Engineer: Which surface of the target does the binder cover? The target is a chorismate mutase from a Spirochaetales bacterium, possibly a single domain, and the binder is a nanobody.

Target: MNERLFAVRGAVQVMSDEPSRIVDAVARLYESILHANEFIHEKEIVDIMFTVTDDLRSINPATALRKNRSSFSIPLFCMQEPNIDGMSKNMIRILIHAYGPIDTVVRPQYLDGAASLRPDLTFRS

Starting nanobody: QVQLVESGGGLVQAGGSLRLSCAASGFTYRIYRMAWYRQAPGKEREWVAAILWSDGDAKYADSVKGRFTISRDNAKNTVYLQMNSLKPEDTAVYYCYVGSYDRYWGQGTQVTVSA

Analyst: Numbering each chain sequentially, it covers a helical face from target Val23 to His35, plus patches around Glu42 and Asn68. All structures and outcomes here are model predictions, untested by experiment.

Engineer: In the binder's CDR1, what would you anticipate from tyrosine 32 to phenylalanine with arginine 33 to glutamine?

Analyst: A predicted decline. Tyr32 hydrogen-bonds to target Asp24, while Arg33 forms a salt bridge with target Glu31 and a hydrogen bond with His35. The hydroxyl and charge disappear together, and the binder has no reliable placement, so either loss could be responsible.

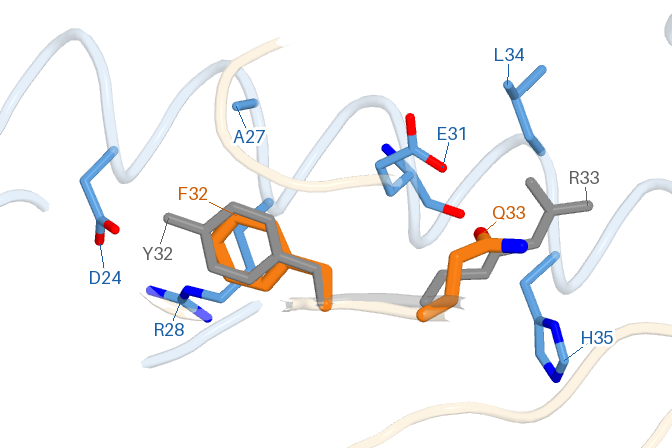
Tyrosine 32 to phenylalanine and arginine 33 to glutamine, overlaid on the earlier pose, with old side chains gray, new ones orange, and target residues including Asp24, Glu31 and His35 blue. Only one of the repeated predictions is pictured each time, with dashes for its possible hydrogen bonds; the text goes by what most predictions agree on, which may be fewer bonds.

Engineer: Where does arginine 30 to serine with serine 100 to isoleucine land against the current lead?

Analyst: Below it in the predictions, with an uncertain pose. Serine cannot keep Arg30's salt bridge to target Asp24. In CDR3, Ser100 only grazes target Ala27 and Arg69, and isoleucine might crowd that spot.

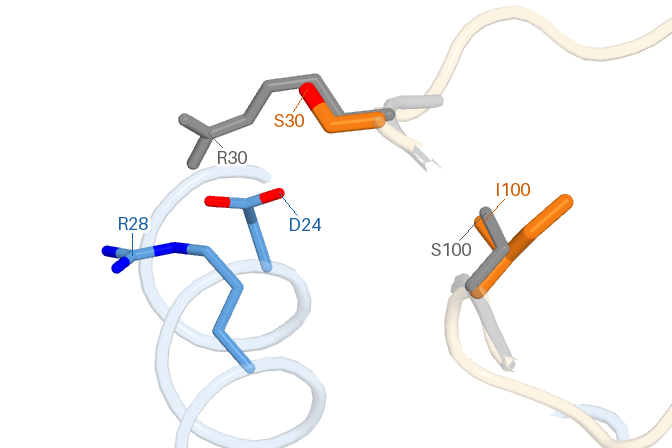
Arginine 30 to serine and serine 100 to isoleucine, with target Asp24 and Arg28.

Engineer: Does isoleucine 51 to valine with aspartate 57 to leucine, both in CDR2, improve affinity?

Analyst: No, predicted affinity is about equal. Asp57 hydrogen-bonds to target His35, which Ile51 just brushes. Neither replacement keeps a steady contact, but the binder sits differently, so this says little about those bonds in the original pose.

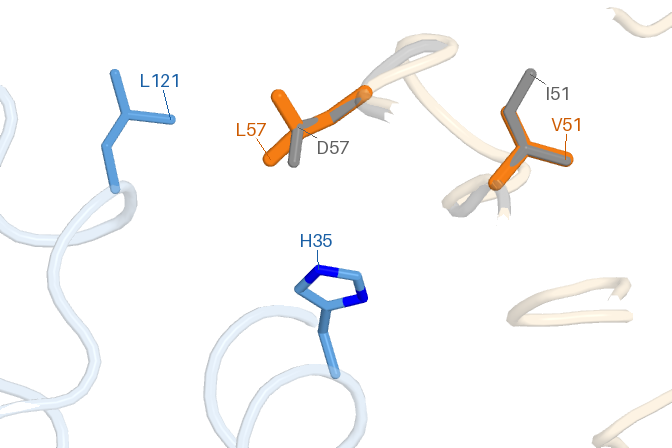
Isoleucine 51 to valine and aspartate 57 to leucine near target His35 and Leu121, with the old binder overlaid on the new pose.

Engineer: What would you expect from aspartate 57 to threonine with serine 100 to threonine?

Analyst: Weaker predicted binding. Both positions gain a branch near the backbone, which might disturb Asp57's bonds to target His35 or the loop around Ser100. With no dependable pose, the cause stays open.

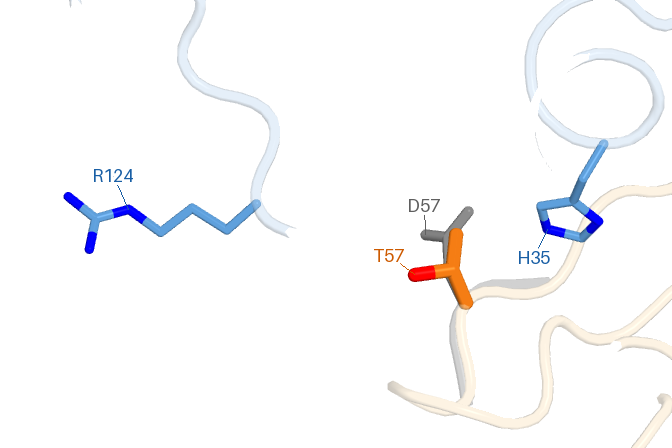
Aspartate 57 to threonine, with target His35 and Arg124.

Engineer: Where does tyrosine 32 to glutamine land by itself?

Analyst: Below the current lead, as modelled, and without a settled pose. Tyr32 lies against target Asp24, Ala27, Arg28 and Glu31. Glutamine can still hydrogen-bond, but this version of the binder may depend on the ring's broad surface.

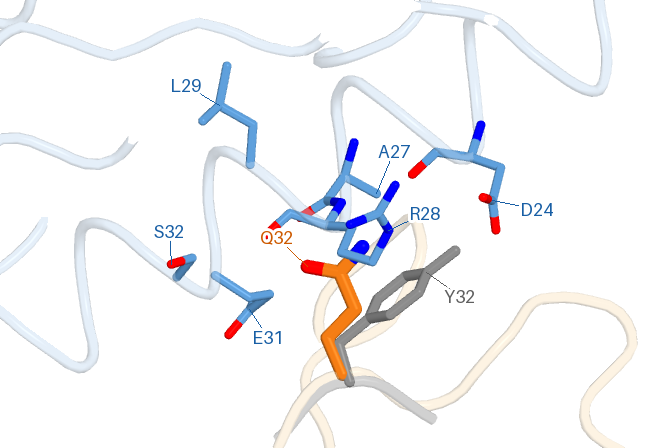
Tyrosine 32 to glutamine, overlaid on the earlier pose near target Asp24, Ala27, Arg28 and Glu31.

Engineer: Does aspartate 57 to serine give better affinity?

Analyst: No, computed affinity is much the same. Serine keeps both hydrogen bonds to target His35, one through the binder's backbone, suggesting that the charge is dispensable. Elsewhere, binder Tyr101 gains contact with target Asp24, while binder Tyr32 loses its bond to that residue's backbone. Aspartate stays in the current lead.

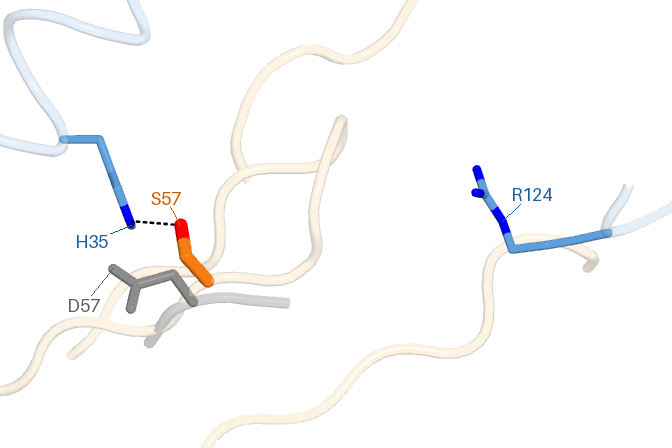
Aspartate 57 to serine, with target His35 and Arg124.

Engineer: What do you anticipate from arginine 30 to glutamate with glycine 99 to asparagine?

Analyst: A predicted decline, with no clear docking position. Glutamate could suit target Arg28, but it replaces the salt bridge to target Asp24 with likely repulsion. Gly99 lightly touches target Glu31 and may have no room for a side chain. Either could explain it.

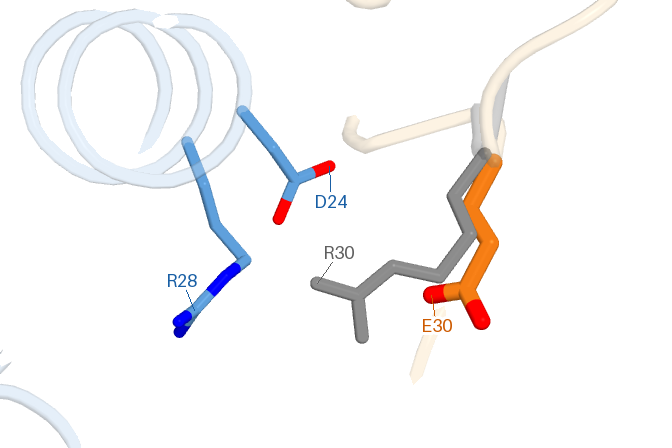
Arginine 30 to glutamate, overlaid on the earlier pose near target Asp24 and Arg28.

Engineer: How does tyrosine 32 to threonine compare with the current lead?

Analyst: It is predicted to fall below it, and its placement is unreliable. Threonine keeps a hydroxyl but is probably too short to bond with target Asp24 while covering Ala27, Arg28 and Glu31 as tyrosine does.

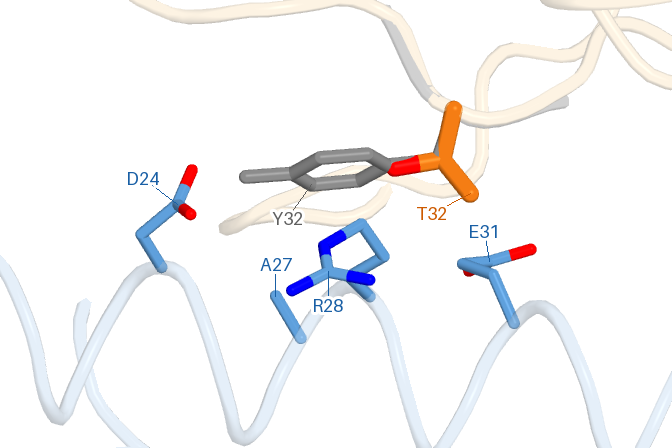
Tyrosine 32 to threonine, overlaid on the earlier pose near target Asp24, Ala27, Arg28 and Glu31.

Engineer: Does tyrosine 101 to aspartate, in CDR3, improve affinity?

Analyst: Yes, predicted affinity is far better, and this design becomes the current lead. Tyr101 rests against target Val23, Lys67 and Asn68 and hydrogen-bonds to Lys67, whereas aspartate only skims them. New contacts appear elsewhere: binder Tyr29 meets target Val23, binder Lys59 bonds to the backbone of target His35, and binder Arg103 reaches target Phe72. Removing the ring may let the binder seat better, and a negative charge plausibly suits Lys67.

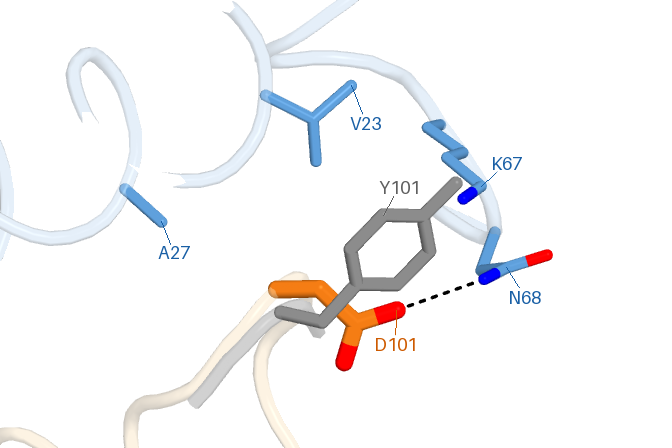
Tyrosine 101 to aspartate, with target Val23, Ala27, Lys67 and Asn68.

Engineer: What would you expect from aspartate 102 to leucine?

Analyst: A large predicted decline. Asp102 touches target Asn68 and hydrogen-bonds to the backbone of Arg69. Leucine lies against Lys67 and Asn68 but loses the bond, suggesting that greasy contact is a poor substitute on this polar patch.

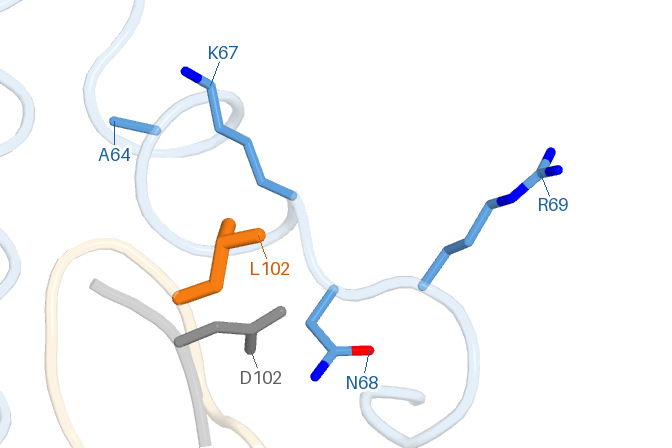
Aspartate 102 to leucine, with target Ala64, Lys67, Asn68 and Arg69.

Engineer: Where does arginine 30 to serine with tyrosine 97 to leucine land?

Analyst: On par in the predictions, so the current lead stands. The salt bridge from Arg30 to target Asp24 goes, as does the hydrogen bond from Tyr97 to target Glu31. Binder Arg103 leaves target Phe72 and pairs with Glu31, which may compensate.

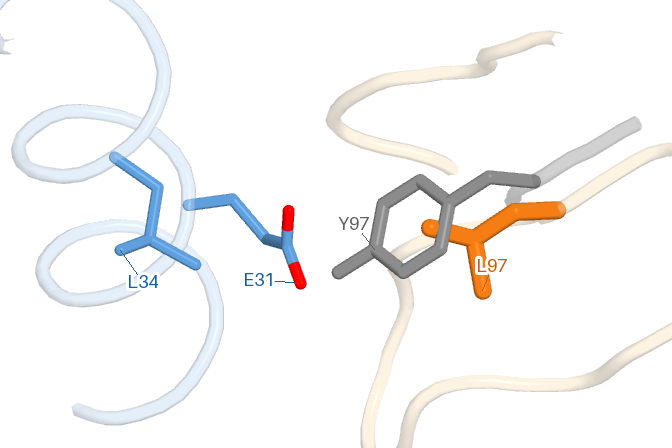
Tyrosine 97 to leucine, with target Glu31 and Leu34.

Engineer: Does aspartate 57 to glutamine with tyrosine 97 to tryptophan give better affinity?

Analyst: No, predicted affinity is far poorer, and the pose is uncertain. The original residues hydrogen-bond to target His35 and Glu31, respectively. Both replacements are larger, so crowding is plausible at either site.

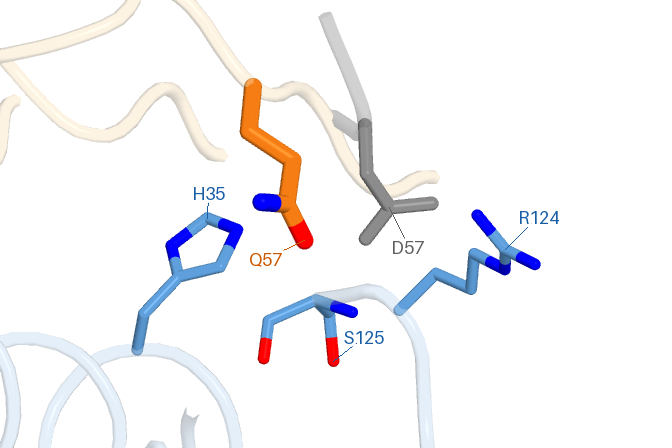
Aspartate 57 to glutamine, with target His35, Arg124 and Ser125.

Engineer: What do you anticipate from arginine 33 to lysine?

Analyst: A steep predicted decline, with no trustworthy pose. Arg33 lies along target Glu31, Leu34 and His35, bonding to both Glu31 and His35. Lysine keeps the charge, so arginine's reach and flat, multi-donor tip probably matter.

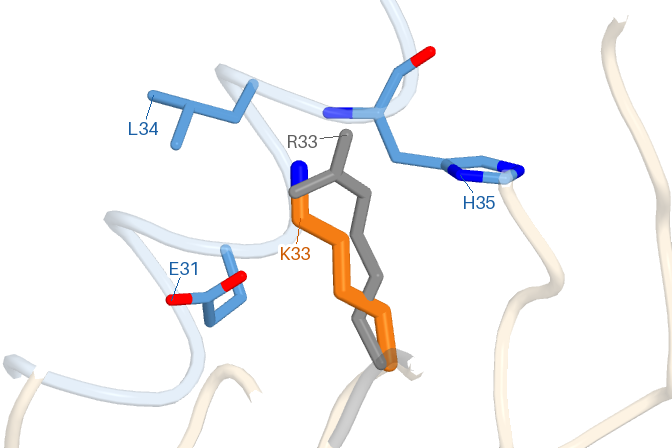
Arginine 33 to lysine, overlaid on the earlier pose near target Glu31, Leu34 and His35.

Engineer: Where does tyrosine 32 to glutamine together with aspartate 57 to serine land?

Analyst: Above the current lead in the predictions, so both changes carry forward. Gln32 keeps the hydrogen bond to target Asp24 and the contacts with Ala27, Arg28 and Glu31, while Ser57 keeps the bonds to target His35. These unchanged contacts don't explain the gain. Neither change helps the starting design alone, so the pairing or the presence of binder Asp101 may matter.

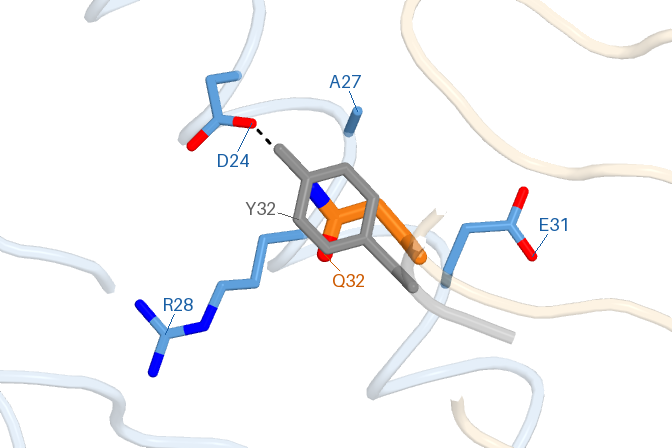
Tyrosine 32 to glutamine, with target Asp24, Ala27, Arg28 and Glu31.

Engineer: Does alanine 50 to isoleucine, in CDR2, improve affinity?

Analyst: No, modelled affinity is much poorer, and the binder finds no convincing position. Ala50 sits just within reach of target His35. Isoleucine may overfill that space or displace the binder residues around the histidine.

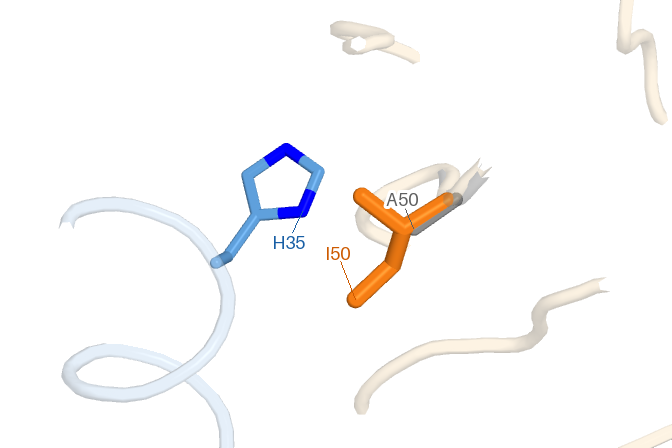
Alanine 50 to isoleucine, overlaid on the earlier pose near target His35.

Engineer: What would you expect from arginine 33 to serine?

Analyst: A large predicted decline, again without a reliable pose. Serine has no charge to pair with target Glu31 and probably lacks the length to reach Leu34 and His35. Like lysine, it points to a need for arginine itself.

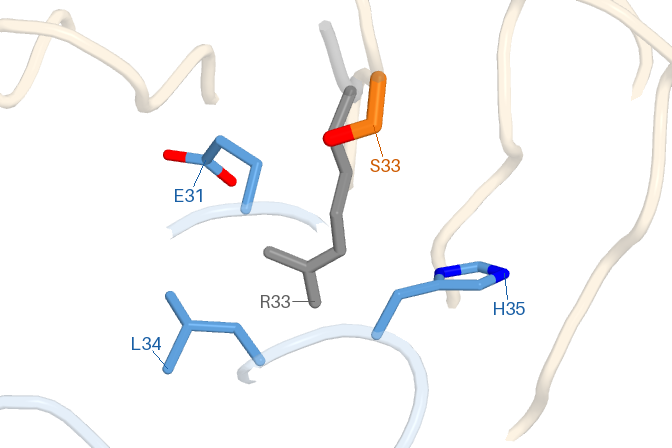
Arginine 33 to serine, overlaid on the earlier pose near target Glu31, Leu34 and His35.

Engineer: Where does leucine 52 to valine with tyrosine 97 to glutamine land?

Analyst: Far below the current lead, as computed, with its placement unresolved. Leu52 rests against target His35, and Tyr97 bonds to target Glu31. Shorter valine may uncover the histidine, and glutamine may miss the glutamate, but their effects can't be separated.

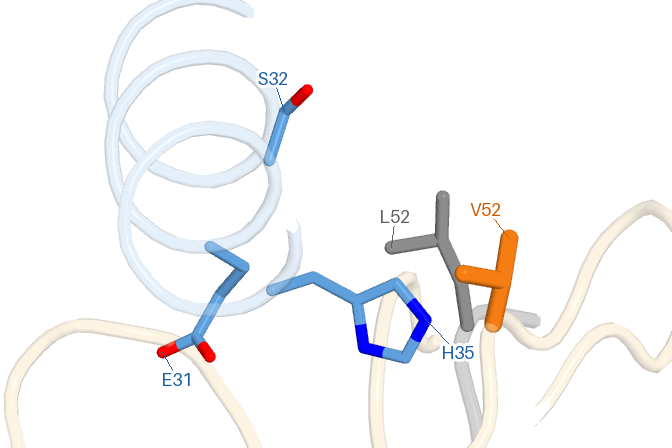
Leucine 52 to valine, overlaid on the earlier pose near target Glu31, Ser32 and His35.

Engineer: Which design is best overall?

Analyst: The one combining tyrosine 101 to aspartate, tyrosine 32 to glutamine and aspartate 57 to serine. It is predicted to bind far better than the start, with moderate confidence in its interface.

Final nanobody: QVQLVESGGGLVQAGGSLRLSCAASGFTYRIQRMAWYRQAPGKEREWVAAILWSDGSAKYADSVKGRFTISRDNAKNTVYLQMNSLKPEDTAVYYCYVGSDDRYWGQGTQVTVSA

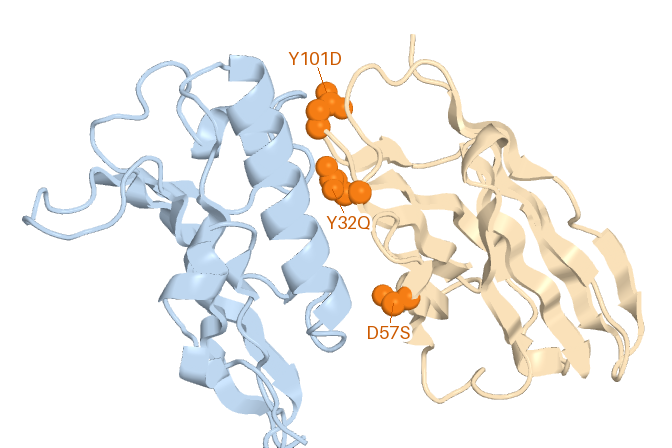
The final complex, with the target pale blue, the binder pale orange and the changed side chains as orange spheres.

Engineer: What does this target want from a binder?

Analyst: The predictions favor arginine at binder position 33, spanning target Glu31 and His35. Around that histidine they favor small Ala50, nonpolar Leu52, a short hydrogen-bonding residue at 57, and Lys59, which also pairs with target Glu38. At binder position 32, glutamine or tyrosine supplies a long side chain that bonds to target Asp24, though glutamine succeeds only alongside the other two changes.

In CDR3 they favor Asp101, which forms a salt bridge with target Lys67 in the final model, Asp102 bonding to the backbone around target Asn68, and Arg103 pairing with target Glu42. Binder Arg30 and Tyr97 look more negotiable, since one joint replacement is tolerated. The predictions argue against replacing Arg33, adding bulk at 50 or making 102 hydrophobic.